# Fitting a minibinder to a helix on a HEPN domain protein

A protein surface that mixes oily and charged side chains poses a chemical problem. Covering hydrocarbon is generally favorable, but covering a charge strips away water, and the binder has to offer something in exchange. Our site, on a HEPN domain-containing protein from Alphaproteobacteria, is such a surface, with leucines and an isoleucine lying beside a glutamate and arginines.

The target sequence, which may be one domain of the full protein: MTPQAEASLVRARRDIDEARLIASLGLHGQAARSAYYAAFHAAEALIVERTGRIAKTHRGVHATFSRVTMDGDPGDRELWRTLPDAYRYKELADYSIDPDAIVRDTAAATLIDDATRFVARVAEMLAPPPSEA

The starting design, a 68-residue minibinder: MSESDRERKKVVIALEEAAKKGTFSSSLLRILLERMEEMIKEFSDNDSLLKRIKALMKYFKKKQRRNQ

Co-folded model of the target and the binder:
């Protein structure tokens, strides 16, 4: 794993921890935003590892992530929906006067759980294969 | 203790546990500090929790300055 991919994955894990704390404060819109960025930075980690490049936009990250995962394990396809689904909540949070009144607690909790699985799966894909002595 | 006070105490405990952890993003520190300012107004009748919140705000303001 390259240093750039590792840095993005570290950031993704921090975003998960922050999202859970923010949700525990009742700030569900802001928690959803953090959960999106967790998935976003995990997607960046996979993209930079597979392509050597960093996309400059949210659309670029989404399109490139879809492309680099297209021929992967079909069992992952539903999990990969986390990224565009979470983006919708991030957009709601960014364009609302009160994002925590718009995003429900159950939606934030689901998104955080999905982002956690998303990050863990990318980390698994980027980890070296296990070896036995 | 009322149900509301029990939930407020849980939030304060969660913040105290978070303060024991490592680094915090600048956006998180802003969010926490803003929420704690609101909590001071909400917890006006509970001097014990107010004292704890004020100590937390001092700690996280120091962290915010170091991140800058």

Every structure and binding outcome here is a computational prediction, and none comes from an experiment.

In the starting model, the binder's first helix sets L15 against target L25 and A18 against target L21. In the loop that follows, binder S25 hydrogen bonds to target E18. The second helix brings L28, I31, L32 and R35 to the interface. Each step makes one or more changes to the working design, meaning the best so far, and is judged against it. Changes always refer to binder residues.

1. What's the predicted binding outcome of L32I? No meaningful shift. In the binder's second helix, L32 rests against target L21, whereas isoleucine only grazes target L21 and L25. Binder R35 also stops packing against target L25. The model seems to tolerate looser contact from a hydrophobic residue of the same size, but nothing is gained, so leucine stays.

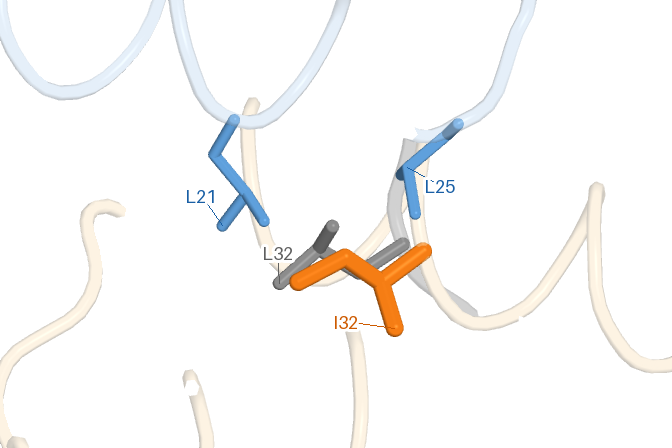
L32I beside target L21 and L25, with the old side chain in gray, the new one in orange and target residues in blue. These views use one predicted model apiece and draw its polar contacts as dashes; some don't hold up in repeat predictions, and the text doesn't count them.

2. Does L15K leave modelled binding intact? No, it impairs it severely. Binder L15, in the first helix, meets target L25 in a leucine-to-leucine contact, and with lysine there the binder can no longer be placed reliably. A likely reason is the cost of pushing a charged amine against hydrocarbon. The change is dropped.

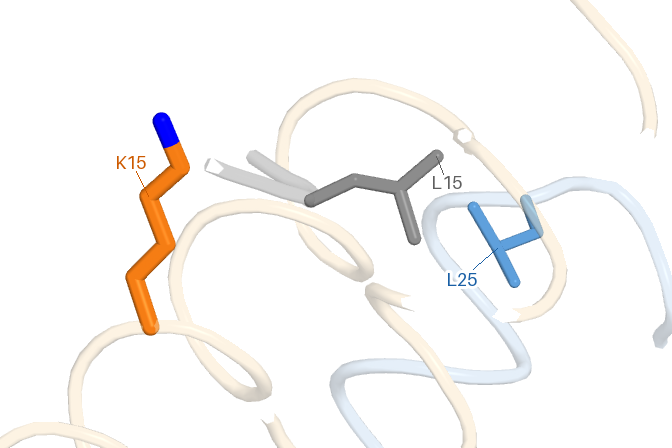
L15K near target L25, with the variant laid onto the earlier design's pose.

3. In what direction, if any, would L28K move predicted binding? Sharply downward. From the second helix, binder L28 lies across target E18, L21 and I22, and the lysine variant finds no dependable docking arrangement. Lysine might look like a partner for the glutamate, but the result suggests that covering the neighboring hydrophobic residues matters more. L28 remains.

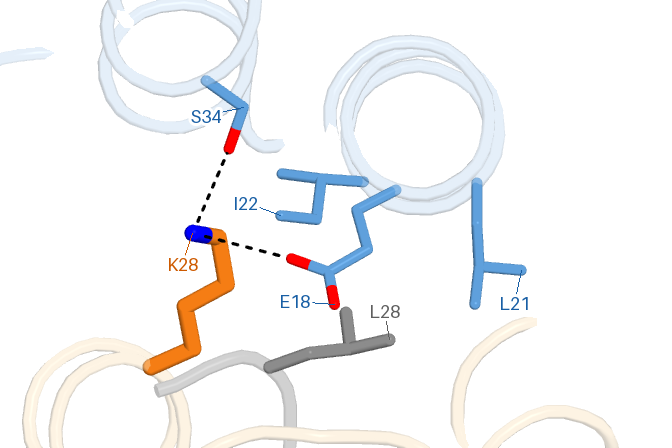
L28K with target E18, L21, I22 and S34.

4. Would F24S disrupt binding in the model? No, it looks undisturbed. Binder F24 sits in the loop and only brushes target E18, and serine does the same. Trading a large aromatic ring for a small hydroxyl with so little effect suggests that the ring does little at the interface. With no gain, the working design keeps F24.

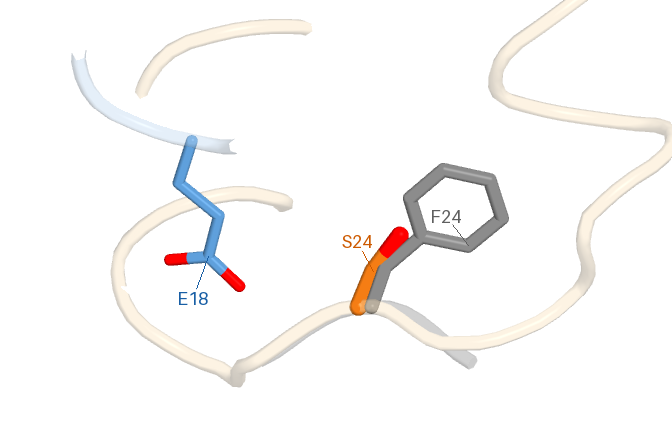
F24S next to target E18.

5. What does S25L do to computed binding? It brings a large reduction. Binder S25 hydrogen bonds to target E18 through its backbone and its side chain, while the leucine variant has no trustworthy placement. Leucine lacks a hydroxyl and adds oily bulk beside a carboxylate, either of which could spoil the loop's fit. Serine stays.

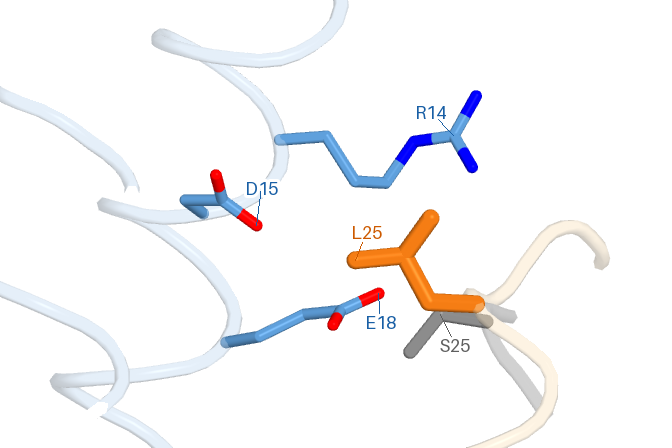
S25L with target R14, D15 and E18.

6. Does A14I/L28K leave predicted binding intact? No, it is badly impaired. Binder A14, in the first helix, starts out just reaching target L21 and S24, while binder L28 covers target E18, L21 and I22. The variant's position on the target is uncertain, and the pair is discarded. L28K was very damaging alone, so this says little about isoleucine at position 14.

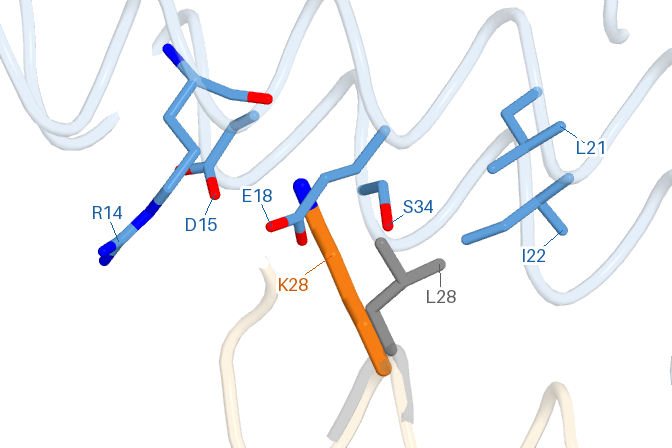
L28K from A14I/L28K, laid onto the earlier design's pose, among target residues including E18, L21 and I22.

7. Which way, if any, would L15V/S25T move modelled binding? Downward. Valine is shorter than the first-helix leucine that reaches target L25. Threonine keeps a hydroxyl like the one the loop offers target E18, but adds a methyl group. Both changes look conservative, yet no convincing complex emerges. Lost reach or a crowded loop could be responsible, and the pair cannot tell us which. Neither is kept.

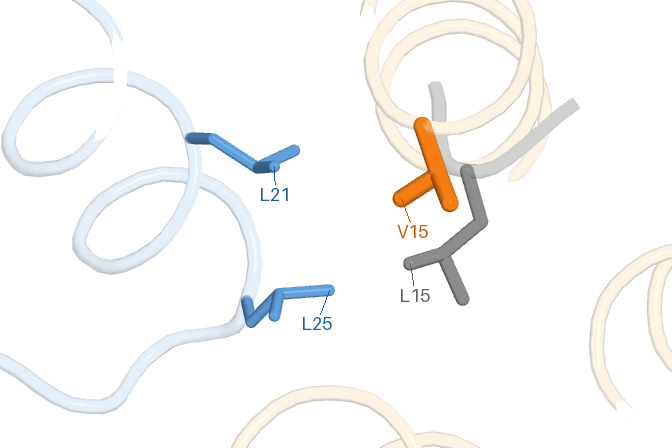
L15V from L15V/S25T, with target L21 and L25.

8. Would A14M disrupt predicted binding? No, it stays about level. Where the first-helix alanine only skims target L21 and S24, the long, flexible methionine settles against them. The added contact brings no clear benefit, and the contacts alone don't explain why. The working design still carries A14.

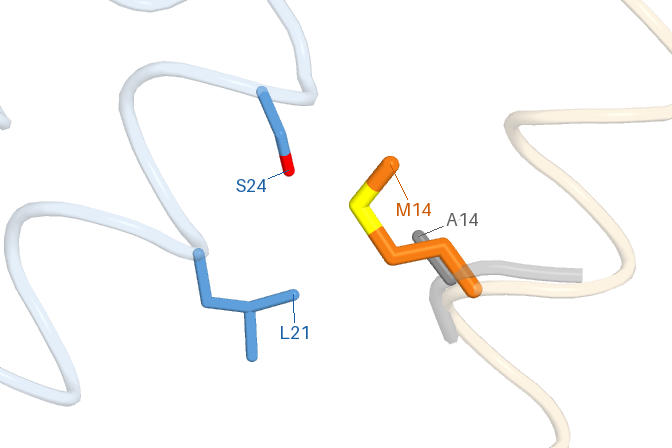
A14M beside target L21 and S24.

9. What's the expected binding outcome of S25Y? A steep reduction. The loop serine's hydrogen bonds to target E18 give way to a model with no settled binding position. Tyrosine has a hydroxyl too, but carries it at the far end of a rigid ring, probably too far out to serve the glutamate while the backbone also stays close. The change is set aside.

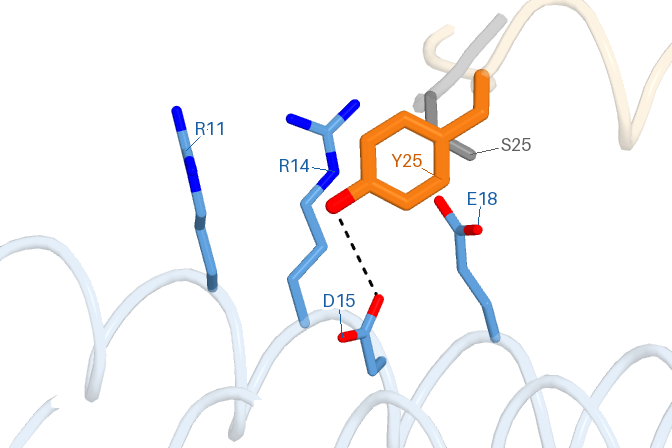
S25Y with target R11, R14, D15 and E18.

10. Does A18L leave computed binding intact? No, it weakens it. The methyl group of binder A18, in the first helix, sits against target L21, and the leucine variant cannot be docked with confidence. Leucine suits a hydrophobic neighbor chemically, so the trouble may be room, if the helices already approach closely here. Alanine is retained.

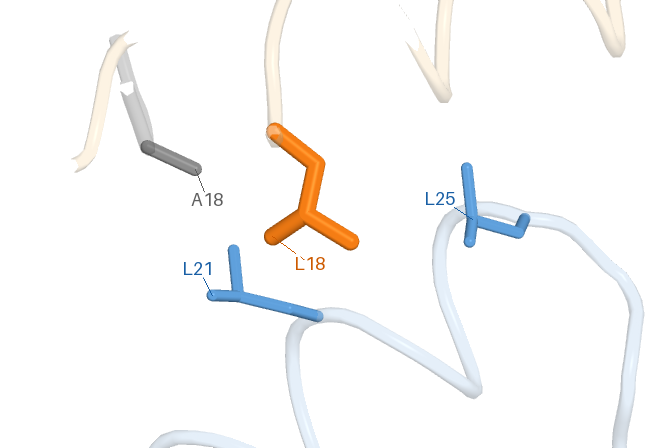
A18L near target L21 and L25.

11. In what direction, if any, would S25K/R35I move predicted binding? Far downward. The pair removes the loop hydroxyl that bonds to target E18. It also removes the second-helix arginine that lies against target L25 and L27 and hydrogen bonds to the backbone of that L25. No reliable pose results, and neither change is adopted. Earlier steps make the lost serine a suspect, but R35I may contribute.

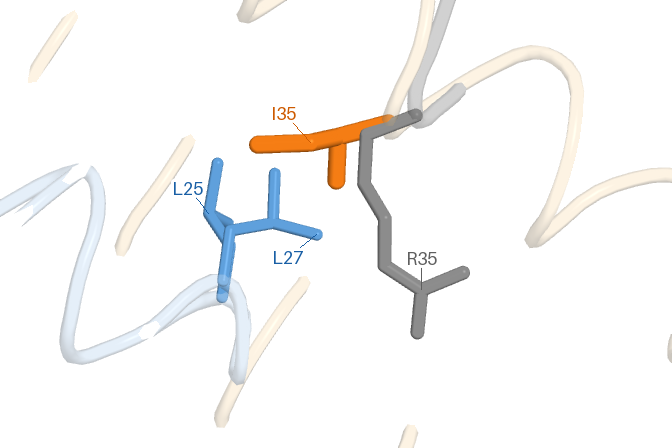
R35I from S25K/R35I, laid onto the earlier design's pose, with target L25 and L27.

12. Would A14I by itself disrupt modelled binding? No, it enhances it. Alanine's faint contact with target L21 and S24 becomes real packing against target S24 and L25. Binder R35 loses its packing and hydrogen bond with target L25, yet the design still comes out ahead. Methionine at position 14 leaned toward target L21 and gained nothing, so isoleucine's branched shape and its reach to target L25 may be what count. A14I joins the working design.

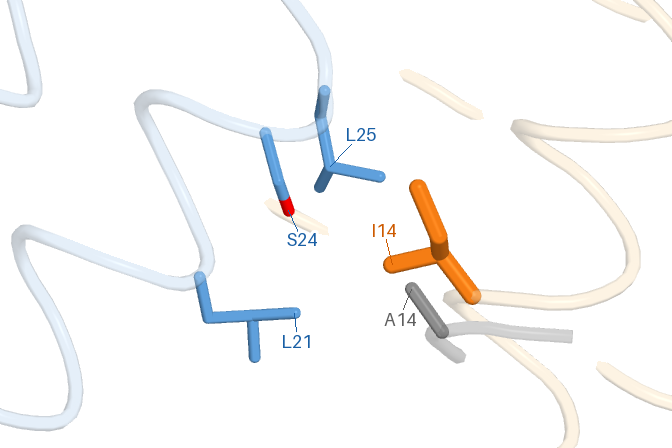
A14I with target L21, S24 and L25.

13. What's the predicted effect of I31F on binding? A large reduction. Binder I31, in the second helix, nestles against target I22 and Q30, but with phenylalanine the binder's placement becomes unreliable. Both side chains are hydrophobic, which points to shape: a broad, flat ring may not fit where isoleucine does. I31 stays.

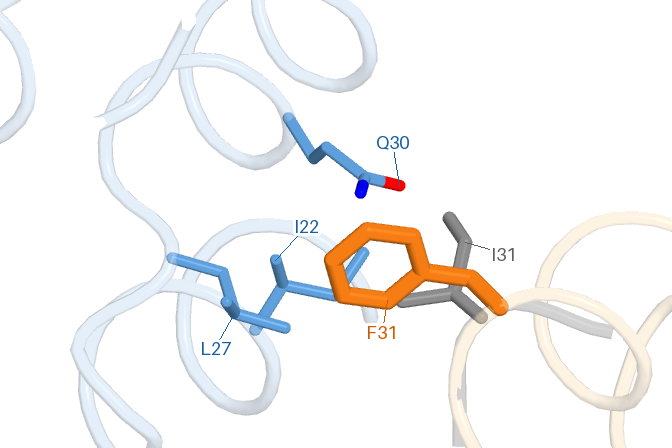
I31F laid onto the earlier design's pose, with target I22, L27 and Q30.

14. Does I14M/S25K leave expected binding intact? No, it impairs it heavily. The binder gives up the isoleucine lying against target S24 and L25 and the serine bonded to target E18, and no well-defined complex is predicted. Methionine was about as good as alanine earlier, so lysine is the likelier main cause, though it is not isolated. An opposite charge does not appear to replace serine's close hydrogen bonding. Both changes are dropped.

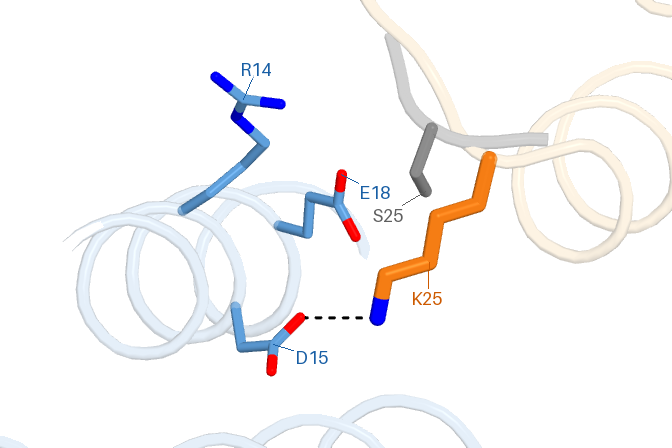
S25K from I14M/S25K, with target R14, D15 and E18.

15. Where, if anywhere, would I14F/I31L move computed binding? A long way down. Binder I14 packs against target S24 and L25, and binder I31 against target I22 and Q30. The variant's contacts are too uncertain to read. Both replacements remain hydrophobic, so size or branching probably matters at one position or both, but the blame can't be divided. The working design keeps its isoleucines.

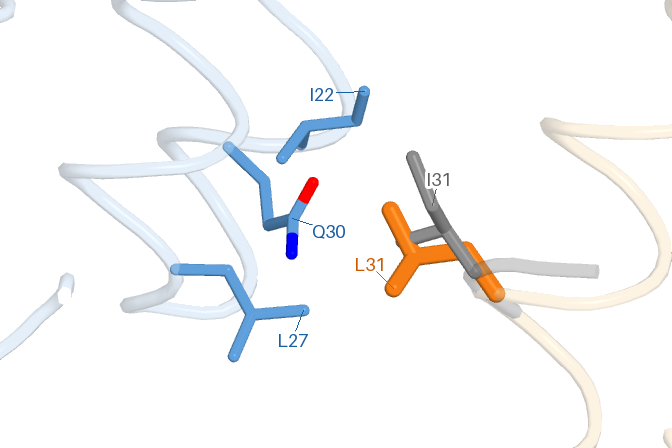
I31L from I14F/I31L, with target I22, L27 and Q30.

16. Would A18N disrupt predicted binding? Yes, it is weakened. Asparagine still rests against target L21, as the first-helix alanine does, but it presents a larger, polar amide to an oily side chain. Taken with A18L, this suggests that the position prefers something small, since extra bulk fares worse whether polar or not. A18 remains.

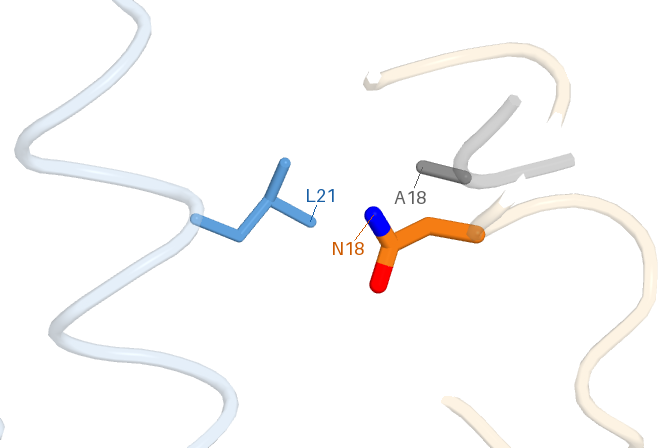
A18N beside target L21.

17. What's the modelled binding outcome of L32Y? A severe reduction. In the current working design, L32 of the second helix makes only glancing contact with target L25, yet tyrosine leaves the binder without a credible pose. Losing so light a contact hardly explains this. Since isoleucine was tolerated, the bulkier ring or its hydroxyl may disturb the interface or the binder's own packing. Leucine is kept.

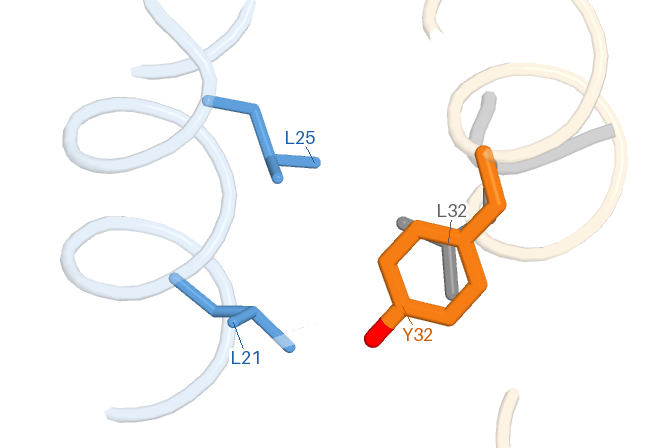
L32Y near target L21 and L25.

18. Does V11H leave predicted binding intact? Yes, and it improves it. Binder V11, in the first helix, scarcely reaches target L25, while histidine packs against it. Histidine is polar at its edges, but its flat ring can lie on hydrocarbon, and its greater reach may extend the cover that binder I14 and L15 give this leucine. V11H is carried forward.

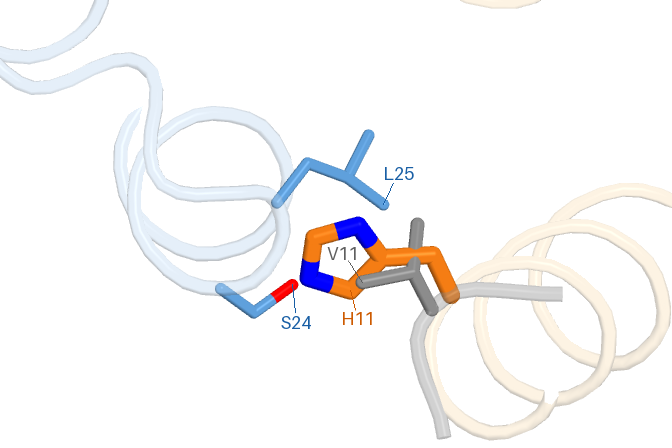
V11H with target S24 and L25.

19. In what direction, if any, would F43Y/D47P move computed binding? Upward. Binder position 43 is in the second helix and 47 in the third, and neither touches the target consistently before or after, so the contacts don't explain the gain. Tyrosine adds a hydroxyl, while proline removes a charge and restricts the backbone. An effect on the binder's own fold is possible, but neither change can be credited alone. Both are kept.

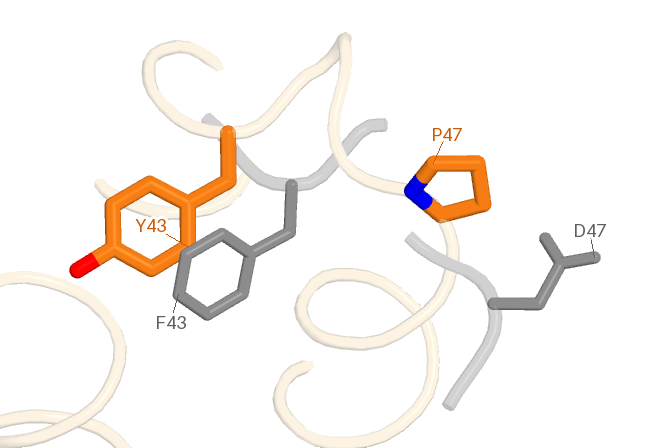
F43Y/D47P, with no target residue close enough to be drawn.

The best design overall carries V11H/A14I/F43Y/D47P. It is predicted to bind far better than the starting design, and its interface is modelled with confidence.

Its sequence: MSESDRERKKHVIILEEAAKKGTFSSSLLRILLERMEEMIKEYSDNPSLLKRIKALMKYFKKKQRRNQ

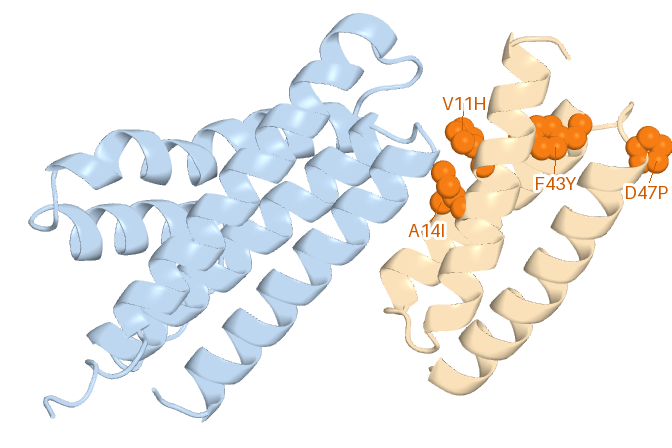
The whole final complex, with the target in pale blue, the binder in pale orange and the side chains that differ from the start as orange spheres.

So what does this target want from a binder? The predictions favor closely fitted cover for its hydrophobic patch. Target L25 is met by binder H11, I14 and L15, and the gains at positions 11 and 14 both come with new packing on that leucine. Target L21 and I22 are best served by a small alanine at binder position 18, leucine at 28 and isoleucine at 31, which also meets target Q30. For the charged target E18, the models favor serine at binder position 25, hydrogen bonding through backbone and hydroxyl. Every variant that replaces it, alone or in a pair, fares worse.

The edges are less certain. Binder R35 ends up against target L27 but is never changed alone, and binder R30 sits near the like-charged target R33, a possible repulsion that no step tests. Binder position 24 accepts serine and position 32 accepts isoleucine, while the distant Y43 and P47 are favored as a pair.

The predictions argue against lysine at binder positions 15 and 28, larger residues at 18 and 25, and the aromatic rings tried at 31 and 32. They favor keeping the serine and the snug aliphatic center as they are, and adding packing around target L25.